# Reading a minibinder's interface with a bacterial acyltransferase

The surface this binder covered lay at the start of a bacterial acyltransferase sequence, where short beta strands and their connecting loops offered exposed backbone and a mix of hydrophobic and polar side chains. The 78-residue minibinder met it mainly with its second and third strands, pairing backbone to backbone.

Target sequence: MHLICADKAEIKIGDNVRFANGFQHIGCSNGIRIGNNVLVAAFVHINDGNHKYVDIDIPIINQGSYSKGKIKIGNNVWIGHSAHILGGVEIGDNVVIGAGAVVTRNIPPFSVAVGNPARVIKKYDKGIKKWIRV

Starting binder: MFKLSLVDGNLVIEADIPSNVSLTMKLEDGVVTVEAIAKKDPKNPKTVKFTLKLDDPDIYAKMAKYQAEMQELFAAAQ

Predicted structure:
Amino acid sequence: MHLICADKAEIKIGDNVRFANGFQHIGCSNGIRIGNNVLVAAFVHINDGNHKYVDIDIPIINQGSYSKGKIKIGNNVWIGHSAHILGGVEIGDNVVIGAGAVVTRNIPPFSVAVGNPARVIKKYDKGIKKWIRV
Amino acid sequence: MFKLSLVDGNLVIEADIPSNVSLTMKLEDGVVTVEAIAKKDPKNPKTVKFTLKLDDPDIYAKMAKYQAEMQELFAAAQ
């Protein structure tokens, strides 16, 4: 995998984080934290950067960049093949992100999220000890 | 594996991080700080920490030195 860090930015990768054989990109403009016991499949992109576009009087290429906020990935997470994690997203503990998912919003702990944009399709019910379709 | 390169003036880390190693990379005011902590023995963690000024005229020699130190830490951690 590749790590790139912009000025005043920090990447932190915890223990037992495995990057599958293939390419992954971690591009940091503000902050990216990956916790412990994380599987990162091939072709995953984690990038907290964005471009400004809202001023129609200035070409987009000249409006500059920003970060929507830091990315935080919790513990015991599986990030599926070709998933994209966007800026300002917090992924909780015990989460599965489906292959090809585009994560644009926070994912609560004990969840399976899939799709573009990613939506939670299962939650773990601790009372009955099962993953429940939602 | 741990490899340092410069791509368009940016320091890029290419790595296969061992399971018992944590890694931090920070850039501030043209200075990159990298820290790896190996916890194969949790009561005696081993650390490699280095800094690189991106405008250092000796940057490639220092990159080669720090790359070797980090590869040594990664090998010992497995």
């Amino acid at each position: 995998m590749h790590l790139i860090c912009a000025d005043k930015a920090e990447i932190k990768i915890g223990d037992n984080v495995r990057f599958a054989n293939g390419f992954q990109h971690i591009g940091c403009s503000n902050g990216i934290r990956i916790g412990n016991n994380v599987l990162v499949a091939a072709f995953v992109h984690i990038n907290d950067g964005n471009h400004k576009y809202v001023d129609i009087d200035i070409p987009i290429i000249n409006q500059g960049s920003y970060s929507k906020g830091k990315i935080k990935i919790g513990n015991n997470v599986w990030i599926g093949h070709s998933a994209h994690i966007l800026g300002g997203v917090e992924i909780g503990d015990n989460v599965v992100i489906g292959a090809g998912a585009v994560v644009t919003r926070n994912i609560p702990p004990f969840s399976v999220a899939v799709g573009n944009p990613a939506r939670v399709i299962k939650k773990y019910d601790k009372g009955i000890k099962k993953w429940i379709r939602v | 594996m741990f490899k340092l390169s410069l791509v368009d003036g940016n320091l890029v880390i290419e790595a296969d991080i061992p399971s018992n190693v944590s890694l931090t990379m920070k850039l501030e005011d043209g200075v990159v700080t990298v820290e790896a902590i190996a916890k194969k023995d949790p009561k005696n963690p081993k650390t490699v920490k280095f800094t690189l000024k991106l405008d250092d005229p000796d940057i490639y020699a220092k990159m080669a030195k720090y790359q070797a130190e980090m590869q040594e830490l990664f090998a010992a951690a497995q």

Every structure and binding change here was predicted by a model, not measured. Each variant was built on, and compared with, the best design so far, called the baseline.

## The loop between the strands

The variant with S to Y at position 19 and V to K at position 21 was a weaker predicted binder than the baseline. Binder S19 had rested against target N16 and shared a backbone hydrogen bond with it, while V21 only grazed target G14 and D15. The variant could not be placed reliably, and neither mutation could be blamed alone.

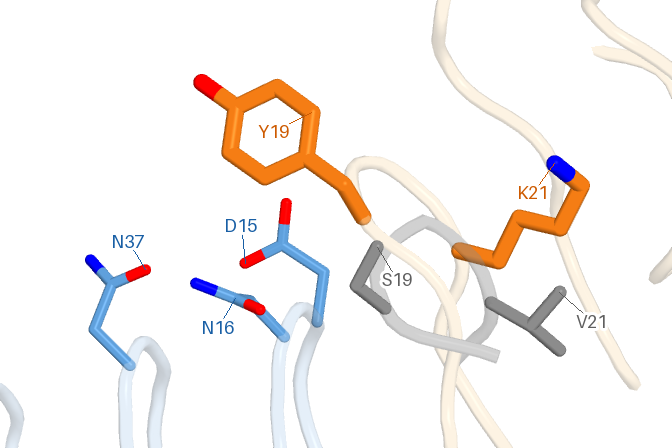
S to Y at position 19 and V to K at position 21 near target D15, N16 and N37, with old side chains gray, new ones orange and target residues blue. These views use one predicted model apiece and draw its polar contacts as dashes; the text counts only contacts that most of the models share.

Modeling suggested that, upon mutation of D to E at position 16, the binder retained its affinity. Neither acidic side chain made a lasting contact with the target, so the extra length probably had nothing to act on. The baseline kept D16.

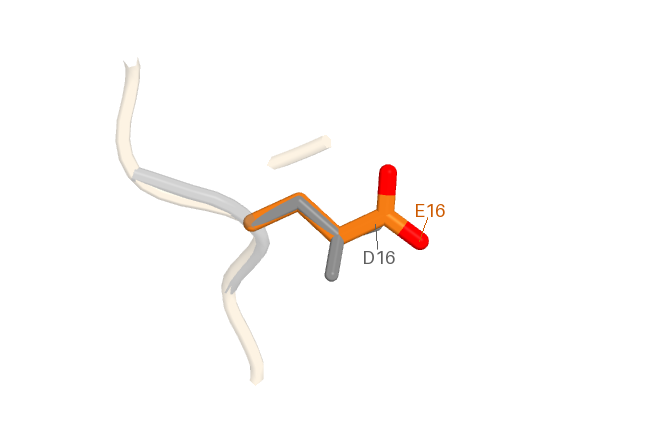
D to E at position 16, with no target residue close enough to draw.

Computationally, the binder carrying I to L at position 17 bound far more favorably than the baseline. Isoleucine had packed against target M1 and I13; leucine kept both and also reached target F19. Moving the side chain's branch one carbon outward likely improved its fit to this hydrophobic cluster. This variant became the baseline.

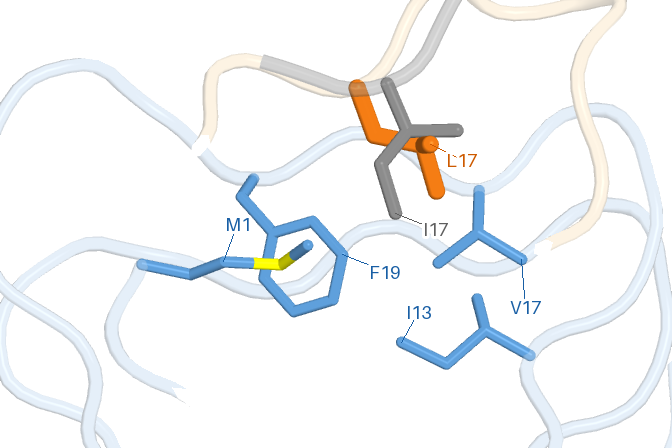
I to L at position 17, with target M1, I13, V17 and F19.

## The third strand and the loop beyond it

Following mutation of L to Q at position 23, the predicted complex was much less stable. Both residues made the same backbone hydrogen bond with target I13, so the contacts did not explain the loss. A polar amide may have been poorly suited to this hydrophobic neighborhood.

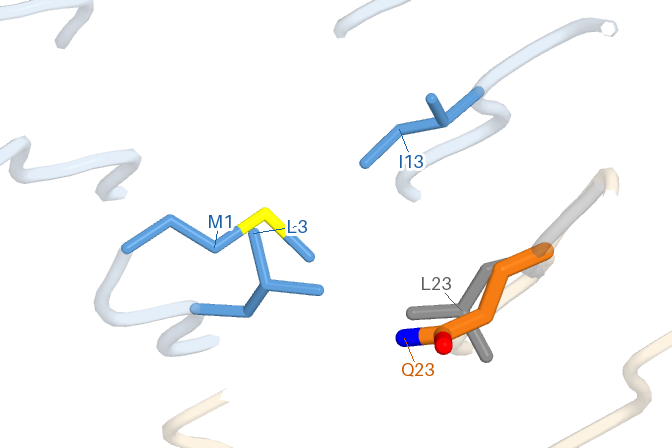
L to Q at position 23, with target M1, L3 and I13.

With D to Y at position 29, predicted affinity held. The backbone hydrogen bond to target D7 remained, while tyrosine removed a negative charge near that acidic residue and leaned on target K8. These apparent benefits brought no net gain, and D29 stayed.

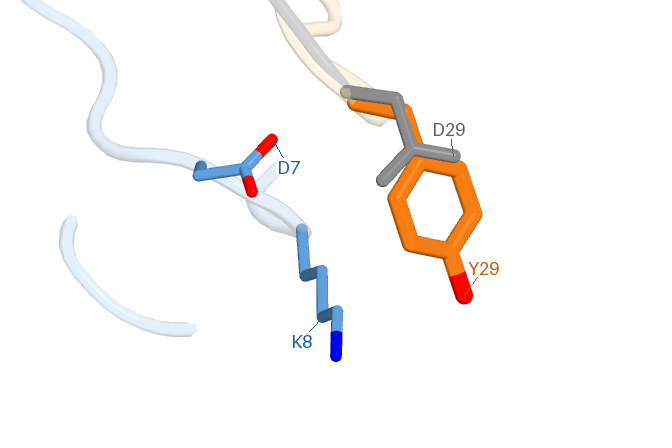
D to Y at position 29, with target D7 and K8.

For the binder carrying E to G at position 28, modeled association was disfavored relative to the baseline. E28 had only brushed target D7 and K8, and glycine still brushed K8. Nearby, however, binder L27 and D29 lost their backbone hydrogen bonds to target K8 and D7, respectively, and binder M25 came away from target L3. Glycine's flexibility plausibly loosened the strand.

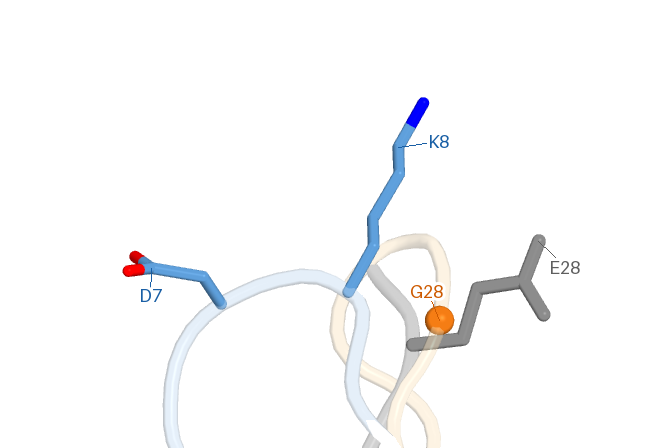
E to G at position 28, with target D7 and K8.

## The middle of the paired strands

The variant with A to F at position 15 was a far weaker predicted binder than the baseline. It kept the backbone hydrogen bond with target M1 and added packing against target M1, L3, I13 and F19, but binder M25 lost its packing against target I11. Despite the added contacts, the ring may have crowded a space better suited to alanine.

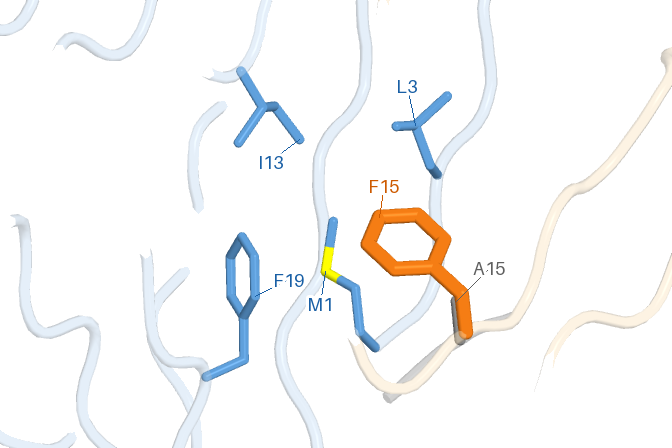
A to F at position 15, with target M1, L3, I13 and F19.

Modeling suggested that, with E to D at position 14 and M to F at position 25, the binder gained affinity. D14 still lay against target H2 and now hydrogen-bonded to it. F25 preserved methionine's contacts with target L3, C5 and I11 and added I4. Elsewhere, binder K39 settled against target D15, while binder L27 left target C5. This comparison could not divide the credit, and both mutations entered the baseline.

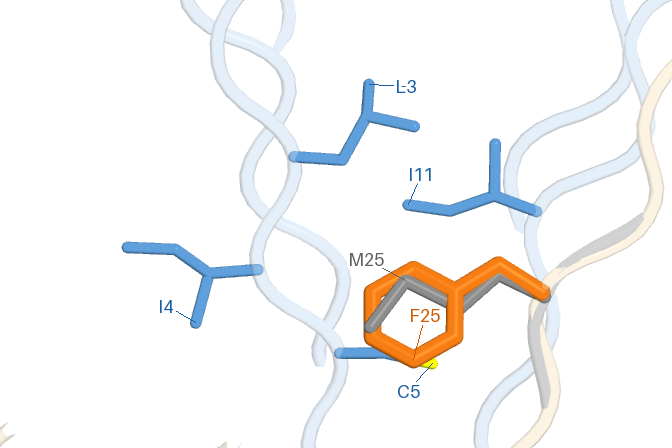
M to F at position 25, with target L3, I4, C5 and I11.

Computationally, the binder carrying I to P at position 13 and K to S at position 26 bound far less favorably. Position 13 kept its backbone bond and packing with target L3, and position 26 still touched target E10. However, binder D14 lost its hold on target H2, and binder L17 lost target F19. Proline, which lacks a backbone NH, may have distorted the strand, though serine could also have contributed.

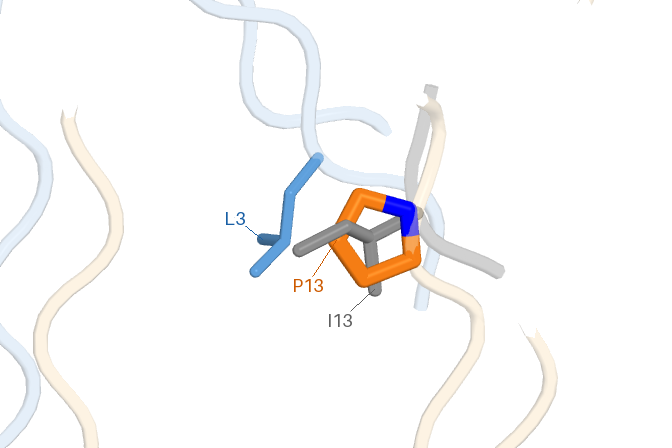
I to P at position 13, with target L3.

## The third strand and its flanking loops

Following mutation of L to R at position 23 and D to V at position 29, the modeled complex was much less stable. Binder L23 had paired with the backbone of target I13, while D29 had a backbone bond to target D7 and a salt bridge with target K8. The model found no trustworthy arrangement for the variant. A charge in hydrophobic surroundings was one possible cause, and removing the salt bridge another.

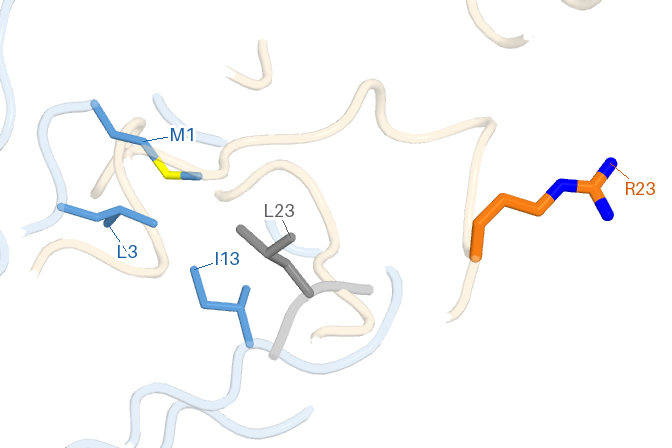
L to R at position 23, laid onto the earlier design's pose, with target M1, L3 and I13.

After mutation of V to I at position 21, computed affinity was essentially unchanged. Both side chains merely skimmed target G14, apparently leaving the added carbon little to engage. The baseline kept V21.

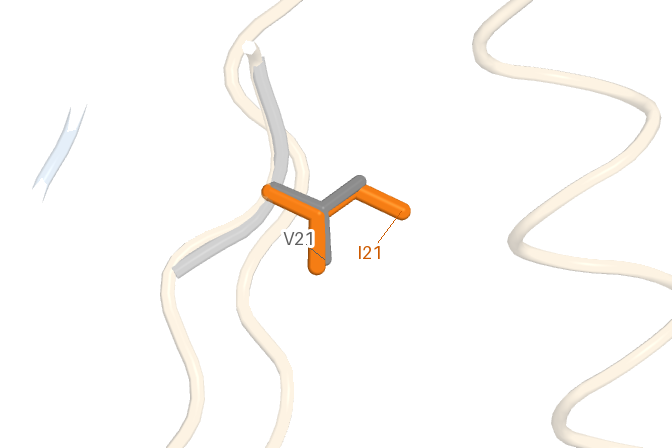
V to I at position 21, with no target residue near enough to draw.

For the binder carrying S to Y at position 19 and F to L at position 25, predicted association was disfavored. Y19 kept the backbone bond with target N16 but shifted its packing to target R18, and L25 fell short of target I4. Binder N10 and L11 gained contacts with target A6 and C5, while binder V12 and T24 lost theirs with target H2 and E10. Either mutation could have driven the decline.

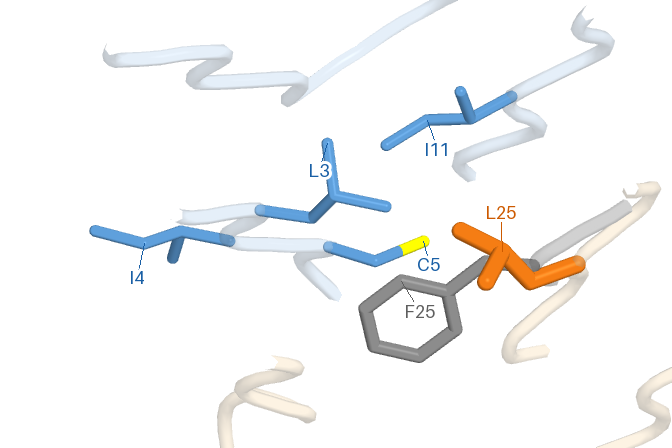
F to L at position 25, with target L3, I4, C5 and I11.

## Beside target H2

The variant with D to H at position 14 and S to Y at position 19 was a much weaker predicted binder. H14 touched target H2 without aspartate's hydrogen bond, and Y19 lay against target N16 and R18 without serine's backbone bond to N16. Every variant containing Y19 had fared worse, but none tested it alone.

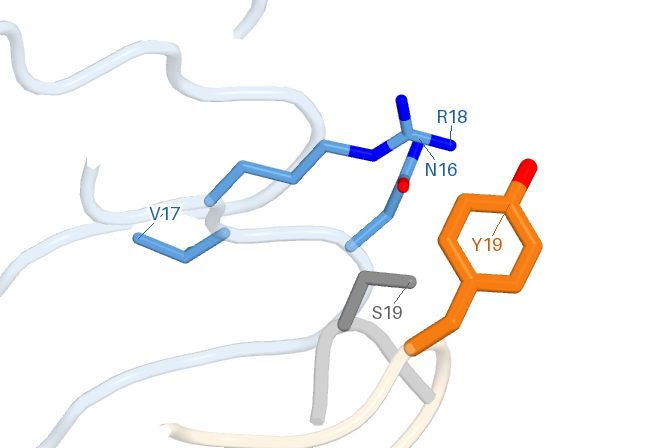
S to Y at position 19, with target N16, V17 and R18.

Modeling suggested that, upon mutation of D to Q at position 14, the binder lost a great deal of affinity. Glutamine stayed against target H2 but made no hydrogen bond to it, and binder K39 stopped packing against target D15. The missing bond or the missing negative charge could have been responsible.

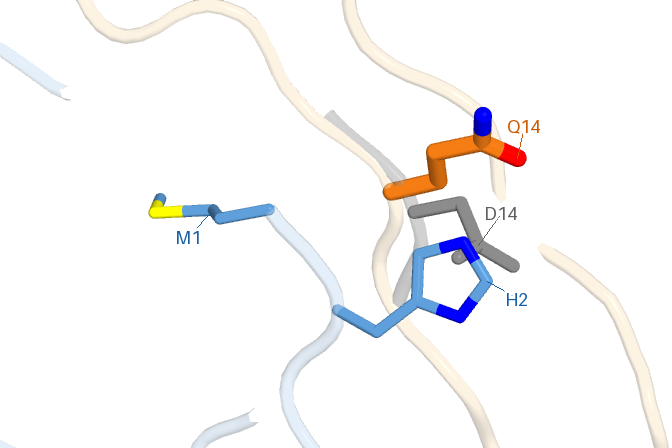
D to Q at position 14, with target M1 and H2.

## Polar and hydrophobic contacts along both strands

Computationally, the binder carrying L to Q at position 27 bound more favorably than the baseline. Glutamine preserved leucine's packing against target A6 and D7 and its backbone bonds with target K8 and A9. It also hydrogen-bonded to the backbone of target C5, which leucine's side chain could not do and which likely explained the gain. Q27 was carried forward.

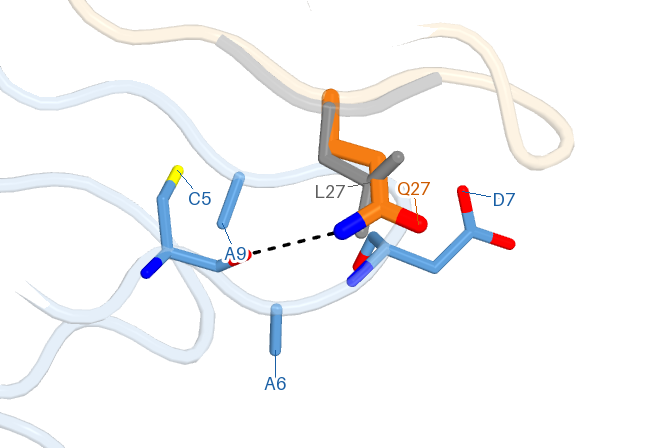
L to Q at position 27, with target C5, A6, D7 and A9.

Following mutation of L to Q at position 23 on this newer baseline, the predicted complex was less stable. Here leucine had packed against target I13, and glutamine retained only the backbone bond. Unlike at position 27, the amide found no hydrogen-bonding partner on the target, suggesting that it gave up hydrophobic contact for nothing in return.

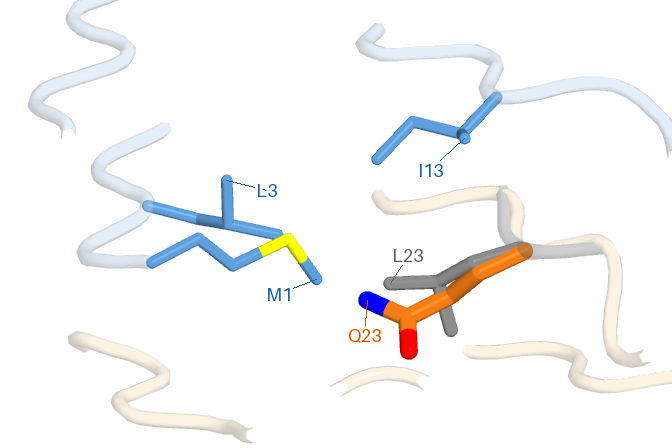
L to Q at position 23, alongside target M1, L3 and I13.

As a result of I to L at position 13 and F to D at position 25, predicted affinity decreased. Binder L13 reproduced isoleucine's contacts with target L3. D25 kept its backbone bond with target I11 and still touched C5, but lost the packing against target L3, I4 and I11. Binder S19 and K39 also lost packing against target N16 and D15. A short, charged side chain on a hydrophobic patch seemed the likelier cause, although it was not tested separately.

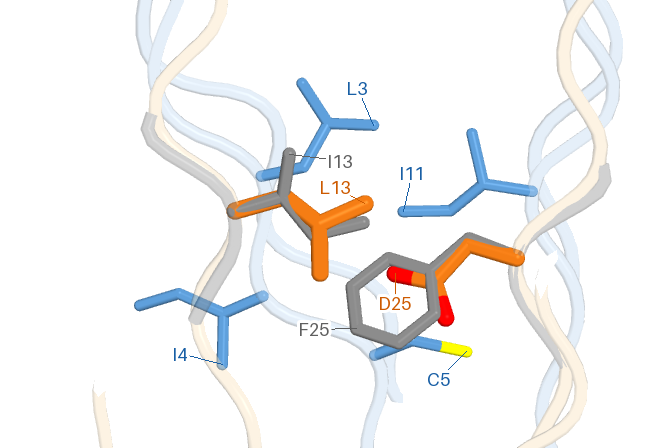
F to D at position 25 and I to L at position 13, with target L3, I4, C5 and I11.

For the binder carrying D to E at position 14, modeled association was on par with the baseline, so D14 stayed. Glutamate lost the hydrogen bond and only grazed target M1 and H2, while binder T24 gained contact with target K12. Since glutamate was tolerated and similarly sized glutamine was not, negative charge probably mattered more than that bond. The result also hinted that F25 had supplied the earlier paired gain.

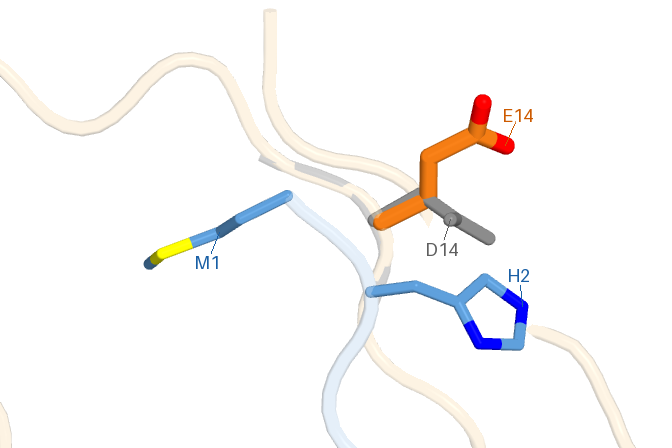
D to E at position 14, with target M1 and H2.

## The whole interface

The best design combined E to D at position 14, I to L at position 17, M to F at position 25 and L to Q at position 27. Its interface was confidently modeled, and its predicted binding was far better than the starting binder's.

Final binder: MFKLSLVDGNLVIDADLPSNVSLTFKQEDGVVTVEAIAKKDPKNPKTVKFTLKLDDPDIYAKMAKYQAEMQELFAAAQ

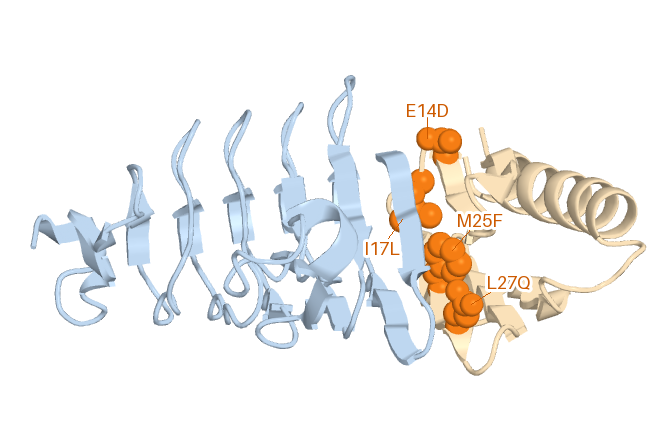
The final complex, with the target pale blue, the binder pale orange and side chains that differ from the start as orange spheres.

The predictions favored two strands paired with the target's backbone through binder positions 13, 15, 23, 25 and 27, with hydrophobic side chains fitted between them. That meant leucine at 17 against target M1, I13 and F19, leucine at 23 against target I13, and probably phenylalanine at 25 across target L3, I4, C5 and I11. They also favored a small residue at binder position 15, an acidic one at 14 near target H2, and glutamine at 27 to reach the backbone of target C5.

The substitutions tried alone at binder positions 16, 21 and 29 made little predicted difference. The predictions argued against a bulky ring at 15, glutamine at 14 or 23, and glycine at 28. Less certainly, because they appeared only in paired mutations, proline at 13, histidine at 14, tyrosine at 19 and charged residues at 23 or 25 also looked best avoided.